# Editing a minibinder against a DUF4259 domain-containing protein

A histidine sits in a loop near the C-terminus of the target, a DUF4259 domain-containing protein from a Gammaproteobacteria bacterium. Leucines follow it along the chain, and nearby helices present arginine and lysine side chains. A 94-residue minibinder was edited against this site. All structures and binding effects described here were computed, not measured.

Target sequence: MSGVGSWDPEASAIDDELLGQLMAVREQLEDSDLGLEPEVVTRLAGCMRSGAEAWQDAAAAHDDEELVTLIQVLTVAEAKLQGCEAGAQSPVIALAAELRRRHAYPDDLTAWIKAHTTNRFLPHGSLLDKL

Starting binder sequence: SSFFEWVFERYSKIAVIMLASGYGELAYEHPELRRIALKHGIDPEIFLEYDYDDEDVEERFRELGLSEEELEEARRIYAEFKRRMEEIKRRYYQ

Computed backbone of the complex, before any changes:
């Protein structure tokens, strides 16, 4: 049964169900709640600061278009949903890095992200952490 | 030595930030810039992951904890860097 590593399945689970729910709202980004159920928003808020490693692992099986969709949904969710502020821990940074490793990062995605957030770390994070 | 080598020797973290600023692909491909980065222990592939605009560069300079005088010098170096990089870019992609 899932959730076996820890008894708290809501606190840290970045699973295919959550990712599927996020991808499903790509056409509702202008809505104030993105069309997400309150329970999904609560789960997402618990995951927003899980860090690059957790989000990379969770997204590894997804194709380039799915990663772009997740990046866009997560950018807007961080900006609009209470509790989803993530700063330098934002999942967008990890997903953008994965698209770059795949040589699949769209030319105008950075401008789009910056137009939809005030998080000063998006989408690149801090180079200083890697020096 | 060149302007870039001088900046890397004296202001290494500032140099890396500036190379990540919209010039990442050029910095990765250009033989002299690659040589200088490697000499200072910096993996040239890191520049492919970043596309900093001027506001990003300013924020990263602030993260370094520079004094006000040092920050003003970093800004002057960055202005000269951009001028030189535009010249290199023009010739390289002619």
């Amino acid at each position: 049964m899932s959730g076996v590593g820890s008894w708290d399945p809501e606190a840290s689970a970045i699973d295919d169900e959550l990712l599927g729910q996020l991808m499903a709202v790509r056409e509702q980004l202008e809505d104030s709640d993105l069309g997400l159920e309150p329970e999904v928003v609560t789960r997402l808020a618990g995951c927003m600061r899980s860090g690059a490693e957790a989000w990379q692992d969770a997204a590894a099986a997804h194709d380039d278009e799915e990663l772009v969709t997740l990046i866009q949904v997560l950018t807007v969710a961080e900006a609009k949903l209470q509790g989803c502020e993530a700063g330098a821990q934002s999942p967008v940074i990890a997903l953008a890095a994965e698209l770059r490793r795949r040589h699949a990062y769209p030319d105008d995605l950075t401008a789009w992200i910056k137009a939809h957030t005030t998080n000063r770390f998006l989408p690149h994070g801090s180079l200083l952490d890697k020096l | 030595s060149s302007f870039f080598e001088w900046v890397f020797e004296r202001y290494s973290k500032i140099a890396v930030i500036m190379l990540a600023s919209g010039y990442g692909e050029l910095a990765y491909e250009h033989p002299e810039l690659r040589r200088i980065a490697l000499k200072h222990g910096i993996d040239p592939e890191i520049f492919l992951e970043y596309d900093y605009d001027d506001e990003d560069v300013e924020e990263r300079f602030r993260e370094l904890g520079l004094s006000e005088e040092e920050l003003e010098e970093a800004r002057r170096i960055y202005a000269e860097f951009k001028r030189r990089m535009e010249e290199i870019k023009r010739r390289y992609y002619q």

Each variant carried one edit to the binder and was compared with the template, the best design up to that point.

## Glu63Ile

Glu63, in the binder's sixth helix, hydrogen-bonded to target Ser126 and lay against Leu128. With isoleucine there, the variant was expected to be a much weaker binder. It had no reliable pose, perhaps because isoleucine cannot supply the hydrogen bond.

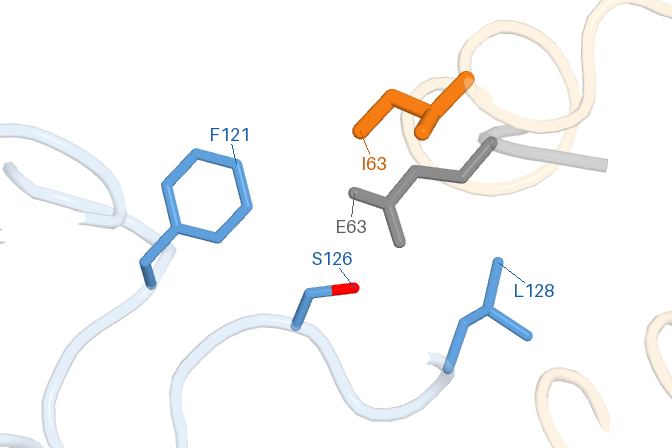
Glu63Ile near target Phe121, Ser126 and Leu128, with the old side chain gray, the new one orange and target residues blue. Throughout, dashed lines are the polar contacts of just the one model drawn; the text goes by what most predictions agree on, which may be fewer bonds.

## Ile17Ala

Ile17, in the binder's second helix, rested on target Leu128. Shortening it to alanine was predicted to be strongly deleterious. No dependable pose emerged, suggesting that a methyl group covers too little of that leucine.

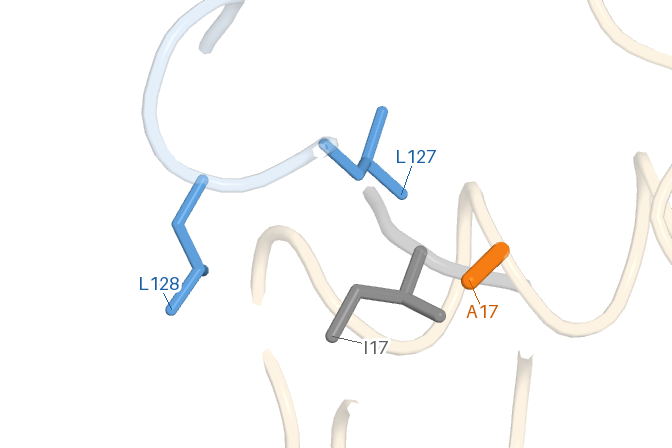
Ile17Ala beside target Leu127 and Leu128.

## Val16Pro

The neighboring binder residue, Val16, touched target Leu127 and Leu131. The proline variant outperformed the template in silico by a wide margin and replaced it. Pro16 kept only the Leu131 contact, while binder Glu59 gained one with target Arg120. Proline often disrupts helices, and these contacts do not readily explain the gain.

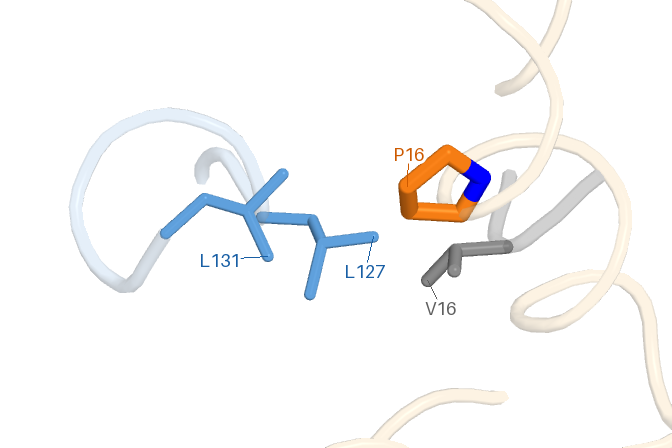
Val16Pro beside target Leu127 and Leu131.

## Arg60Glu

Arg60, in the binder's sixth helix, lay against target Phe121 and Ser126, close to the like charge of Arg120. Reversing its charge with glutamate was predicted to be beneficial, and this variant, which retained Pro16, became the template.

Glu60 still touched Ser126 and now hydrogen-bonded to the target backbone at Leu127. The edit probably relieved repulsion while supplying an acceptor for a backbone amide. Elsewhere, binder Glu25 gained a salt bridge to target Arg100 and contact with His103, although binder Tyr50 and Asp51 lost contacts with target His124.

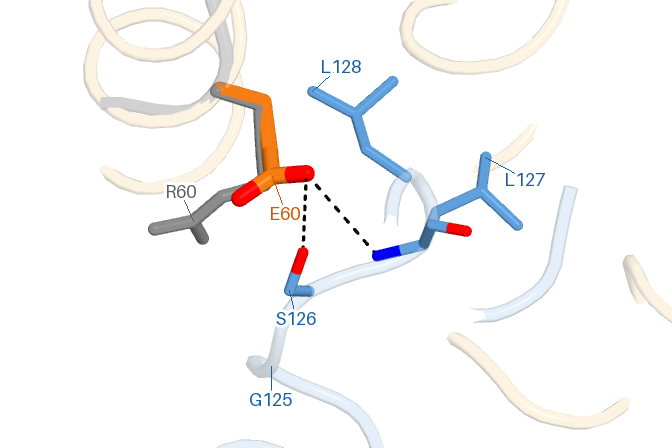
Arg60Glu near target Gly125, Ser126, Leu127 and Leu128, with the old binder laid onto the new pose.

## Tyr23Ser

Tyr23, in a binder loop, only grazed target Arg100. The serine variant was expected to be a weaker binder. Ser23 made no persistent contact, and binder Glu25 and Asp51 lost their salt bridges to Arg100. The ring may have helped to position the surrounding residues.

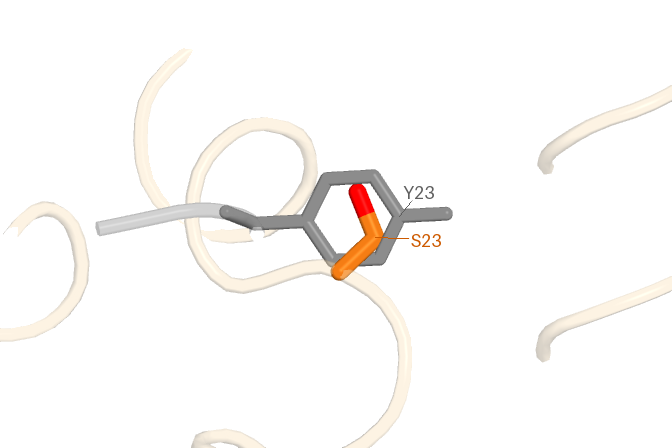
Tyr23Ser, with no target residue near enough to be drawn.

## Glu60Tyr

Binder Glu60, which touched target Ser126 and bonded to the Leu127 backbone, was exchanged for tyrosine. The variant underperformed badly in silico. Its placement was uncertain, and a bulky, neutral ring probably could not reproduce the carboxylate's bond to the loop.

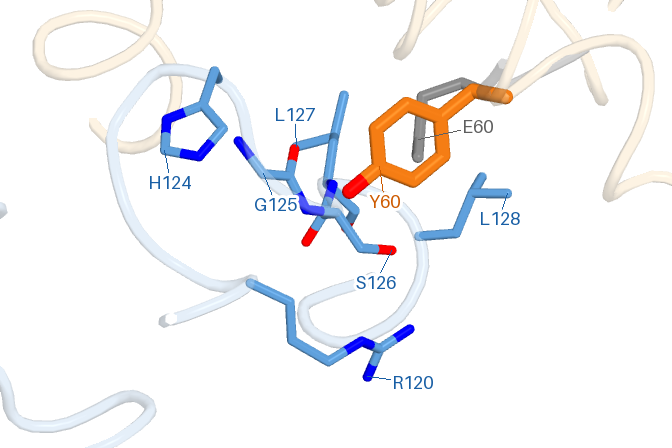
Glu60Tyr laid onto the template's pose, near target Arg120 and the loop from His124 to Leu128.

## Leu48Ala

Leu48, in the binder's fifth helix, nestled against Ala97, Arg100 and Arg101 on a target helix. Alanine here was predicted to be highly deleterious, and the variant found no convincing pose. Arginine has a nonpolar stem beneath its charged tip, and alanine was probably too short to cover those stems.

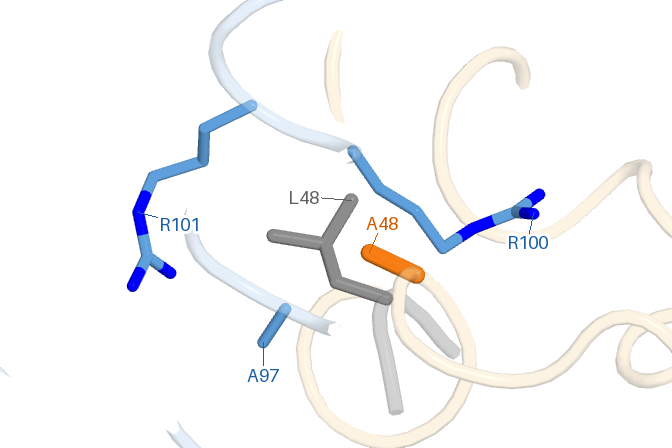
Leu48Ala laid onto the template's pose, beside target Ala97, Arg100 and Arg101.

## Glu60Leu

Leucine was next placed at binder position 60, where glutamate met target Ser126 and the Leu127 backbone. A far weaker binder was expected, and no trustworthy pose resulted. Leucine is similar in size to glutamate, which points to the missing polar group as the likely cause.

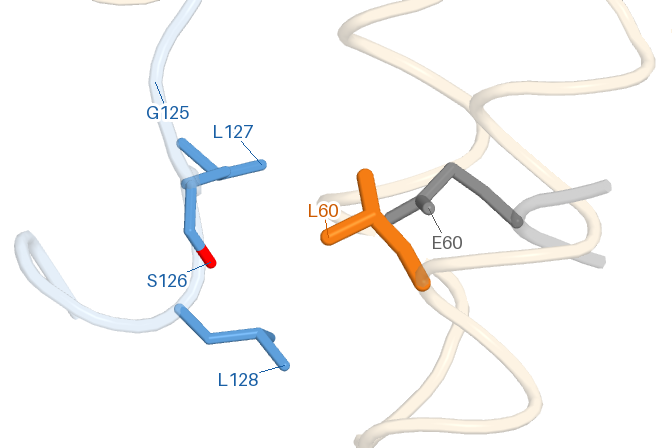
Glu60Leu near target Gly125, Ser126, Leu127 and Leu128.

## Asp51Glu

Asp51, in a binder loop, formed a salt bridge with target Arg100, hydrogen-bonded to Thr110, touched Tyr105 and paired backbone to backbone with Pro123. Lengthening it to glutamate was predicted to be severely deleterious. Glu51 merely brushed Thr110 and His124, and binder Glu25 lost Arg100 and His103. Because the charge was unchanged, the extra methylene presumably spoiled a close geometric fit.

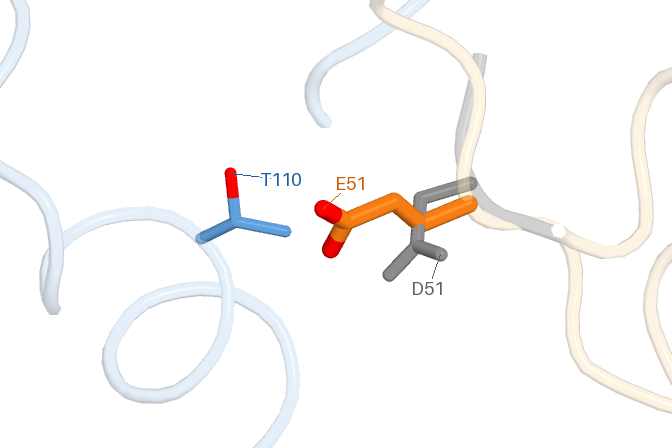
Asp51Glu beside target Thr110, with the old binder laid onto the new pose.

## Glu60Ala

Alanine removed the carboxylate that binder Glu60 presented to the target loop at Ser126 and Leu127. In silico, this variant greatly underperformed. Ala60 scarcely reached Leu128, and binder Glu25 and Tyr28 lost contact with target Arg100 and Arg101, respectively. Large, medium and small neutral residues had now all fared poorly here, suggesting that the carboxylate itself mattered.

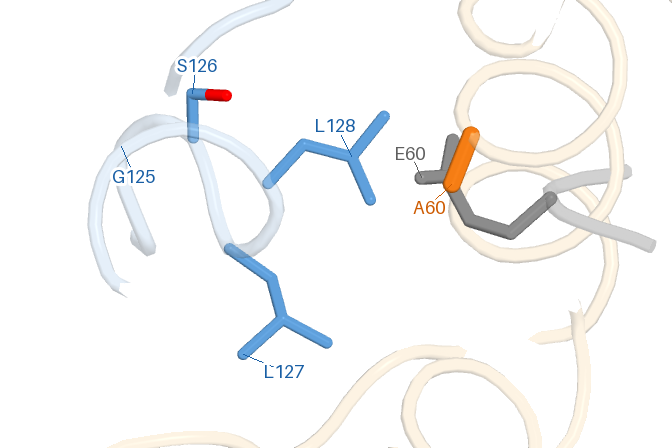
Glu60Ala near target Gly125, Ser126, Leu127 and Leu128.

## Glu29Gln

Glu29, in the binder's third helix, touched and hydrogen-bonded to target His103. Its amide counterpart, glutamine, was expected to give a much weaker binder. Gln29 only skimmed Arg101. Binder Glu25 took up a hydrogen bond to His103, but both it and Asp51 lost their salt bridges to target Arg100. Negative charge appears to matter beside this basic patch.

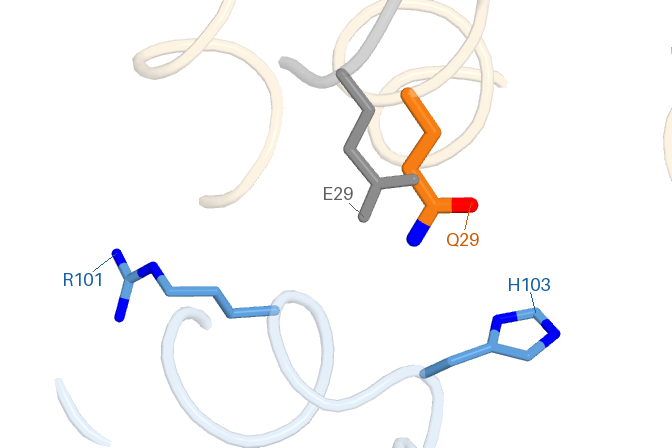
Glu29Gln beside target Arg101 and His103.

## Leu48Arg

Binder Leu48, lying on target Ala97, Arg100 and Arg101, was changed to arginine. The edit was predicted to be strongly deleterious. The pose shifted, Arg48 held no lasting contact, and binder Glu25 parted from Arg100 and His103. Repulsion from the target's arginines is a plausible cause.

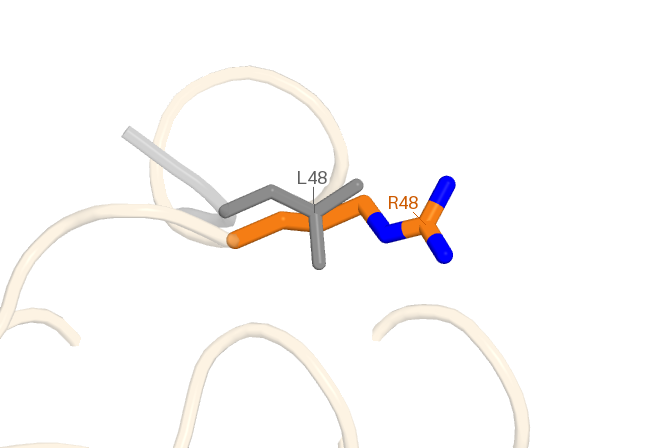
Leu48Arg, with the old binder laid onto the new pose and no target residue near enough to be drawn.

## Phe47Met

Phe47, in the binder's fifth helix, made only glancing contact with target Arg100 and Leu127. Methionine was predicted to be neutral, so the template stayed. Met47 settled against Leu127, while binder Ile46 lost its contacts with Leu127 and Lys130. The gain and losses may have cancelled.

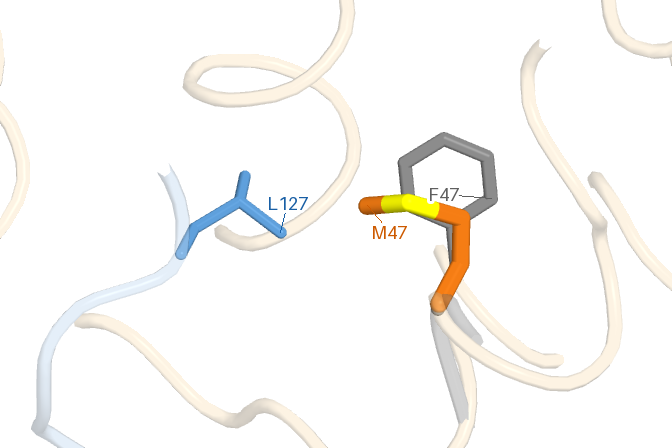
Phe47Met beside target Leu127.

## Leu48Phe

Phenylalanine enlarged binder position 48, where leucine covered target Ala97, Arg100 and Arg101. This variant underperformed in silico, though less severely than those with alanine or arginine. Phe48 kept the same partners and added a backbone hydrogen bond to Arg100, but binder Glu25, Tyr28 and Ile46 each lost contacts. The ring probably offered suitable chemistry in an awkward shape.

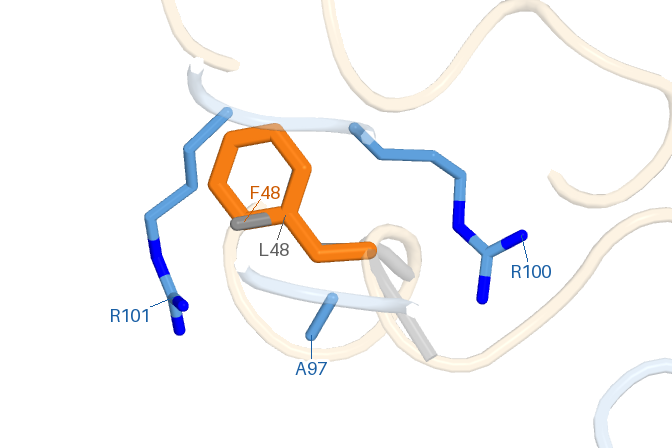
Leu48Phe beside target Ala97, Arg100 and Arg101.

## Tyr93Ser

Tyr93, in the binder's seventh helix, leaned on target His103. Replacing it with serine was predicted to be deleterious. Ser93 had no stable contact with the target, so the ring's cover of the histidine had probably been useful.

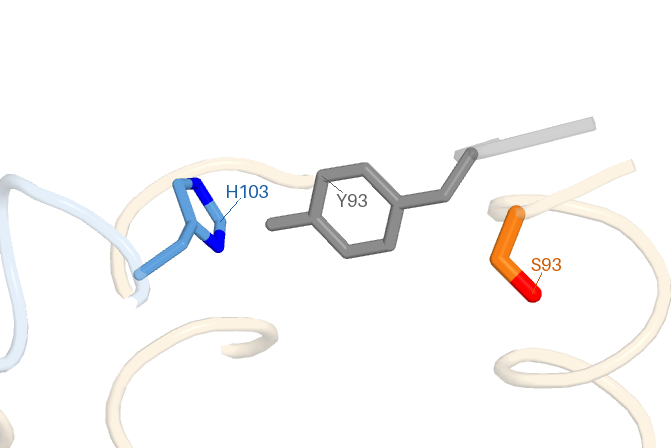
Tyr93Ser near target His103.

## Phe47Gln

Binder Phe47, at the fringe of target Arg100 and Leu127, was changed to glutamine. The result was expected to be a far weaker binder. Gln47 hardly touched Leu127, and binder Glu25 and Tyr28 lost their hold on target Arg100 and Arg101. Since methionine was tolerated, the position seems to need nonpolar character rather than a ring, possibly to support the binder's own packing.

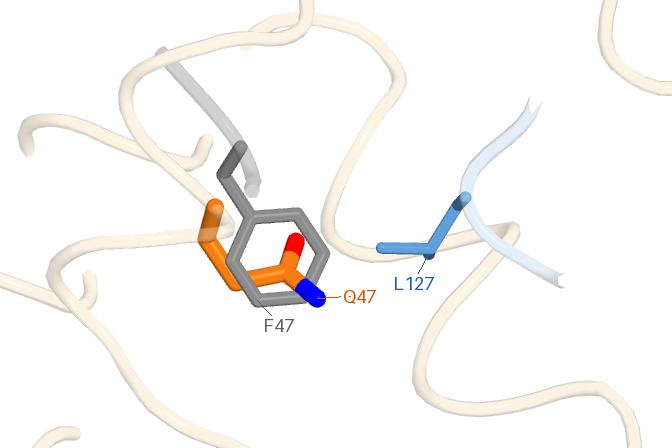
Phe47Gln beside target Leu127.

## Glu25Asp

Glu25, in the binder's third helix, formed a salt bridge with target Arg100 and touched His103. The shorter aspartate performed about as well in silico and was not carried forward. Asp25 gave up Arg100 but hydrogen-bonded to His103, apparently an even exchange.

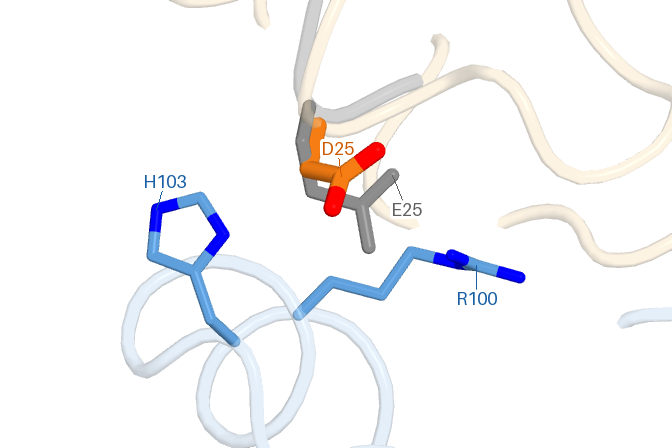
Glu25Asp beside target Arg100 and His103.

## Leu33Ile

Leu33, in the binder's fourth helix, had no sustained contact with the target. The isoleucine variant was expected to be a stronger binder and became the template. Ile33 also stayed clear of the target, but binder Tyr50 gained a hydrogen bond to target Lys130. The effect was presumably indirect, and the contacts do not show how it arose.

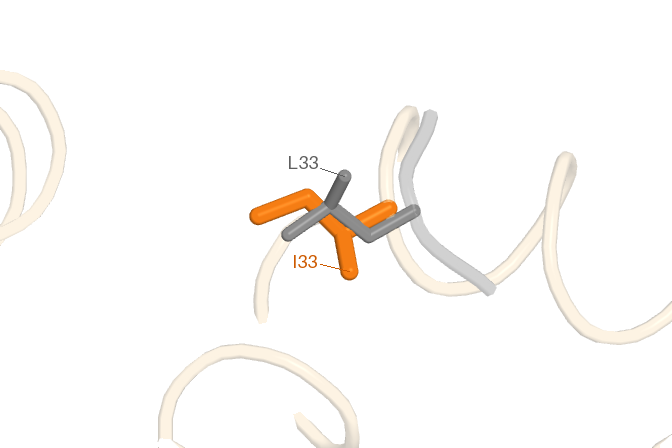
Leu33Ile, with no target residue near enough to be drawn.

## The design with Val16Pro, Arg60Glu and Leu33Ile

The best design combined these three edits. It far outperformed the starting binder in silico, and its interface was predicted with confidence.

Final binder sequence: SSFFEWVFERYSKIAPIMLASGYGELAYEHPEIRRIALKHGIDPEIFLEYDYDDEDVEEEFRELGLSEEELEEARRIYAEFKRRMEEIKRRYYQ

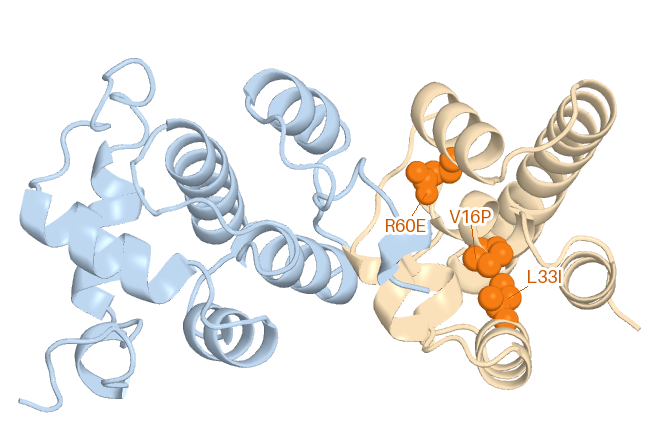
The final complex, with the target pale blue, the binder pale orange and side chains that differ from the start as orange spheres.

## What the target asks of a binder

The predictions favor well-placed acidic side chains on the binder: glutamate at 60 for the target backbone at Leu127 and Leu128, aspartate at 51 for Arg100 and Thr110, and glutamate at 29 for His103. Position 25 accepted either acid, and glutamate was preferred to isoleucine at 63 in the starting design. Though never edited, binder Asp53 and Asp56 paired with target Lys114, Glu49 paired with Lys130, and Tyr50 and Tyr52 lined the target loop.

The models also favor nonpolar side chains of matching size: leucine at binder position 48 against target Ala97, Arg100 and Arg101, isoleucine at 17 against Leu128, and phenylalanine or methionine at 47 near Leu127. Tyrosine was preferred to serine at binder positions 23 and 93, while Pro16 and Ile33 helped for less evident reasons.

The predictions argue against placing positive charge near the target's arginines, neutralizing binder Glu29 or Glu60, lengthening Asp51, making position 47 polar, and shrinking the side chains that cover the target's nonpolar surfaces.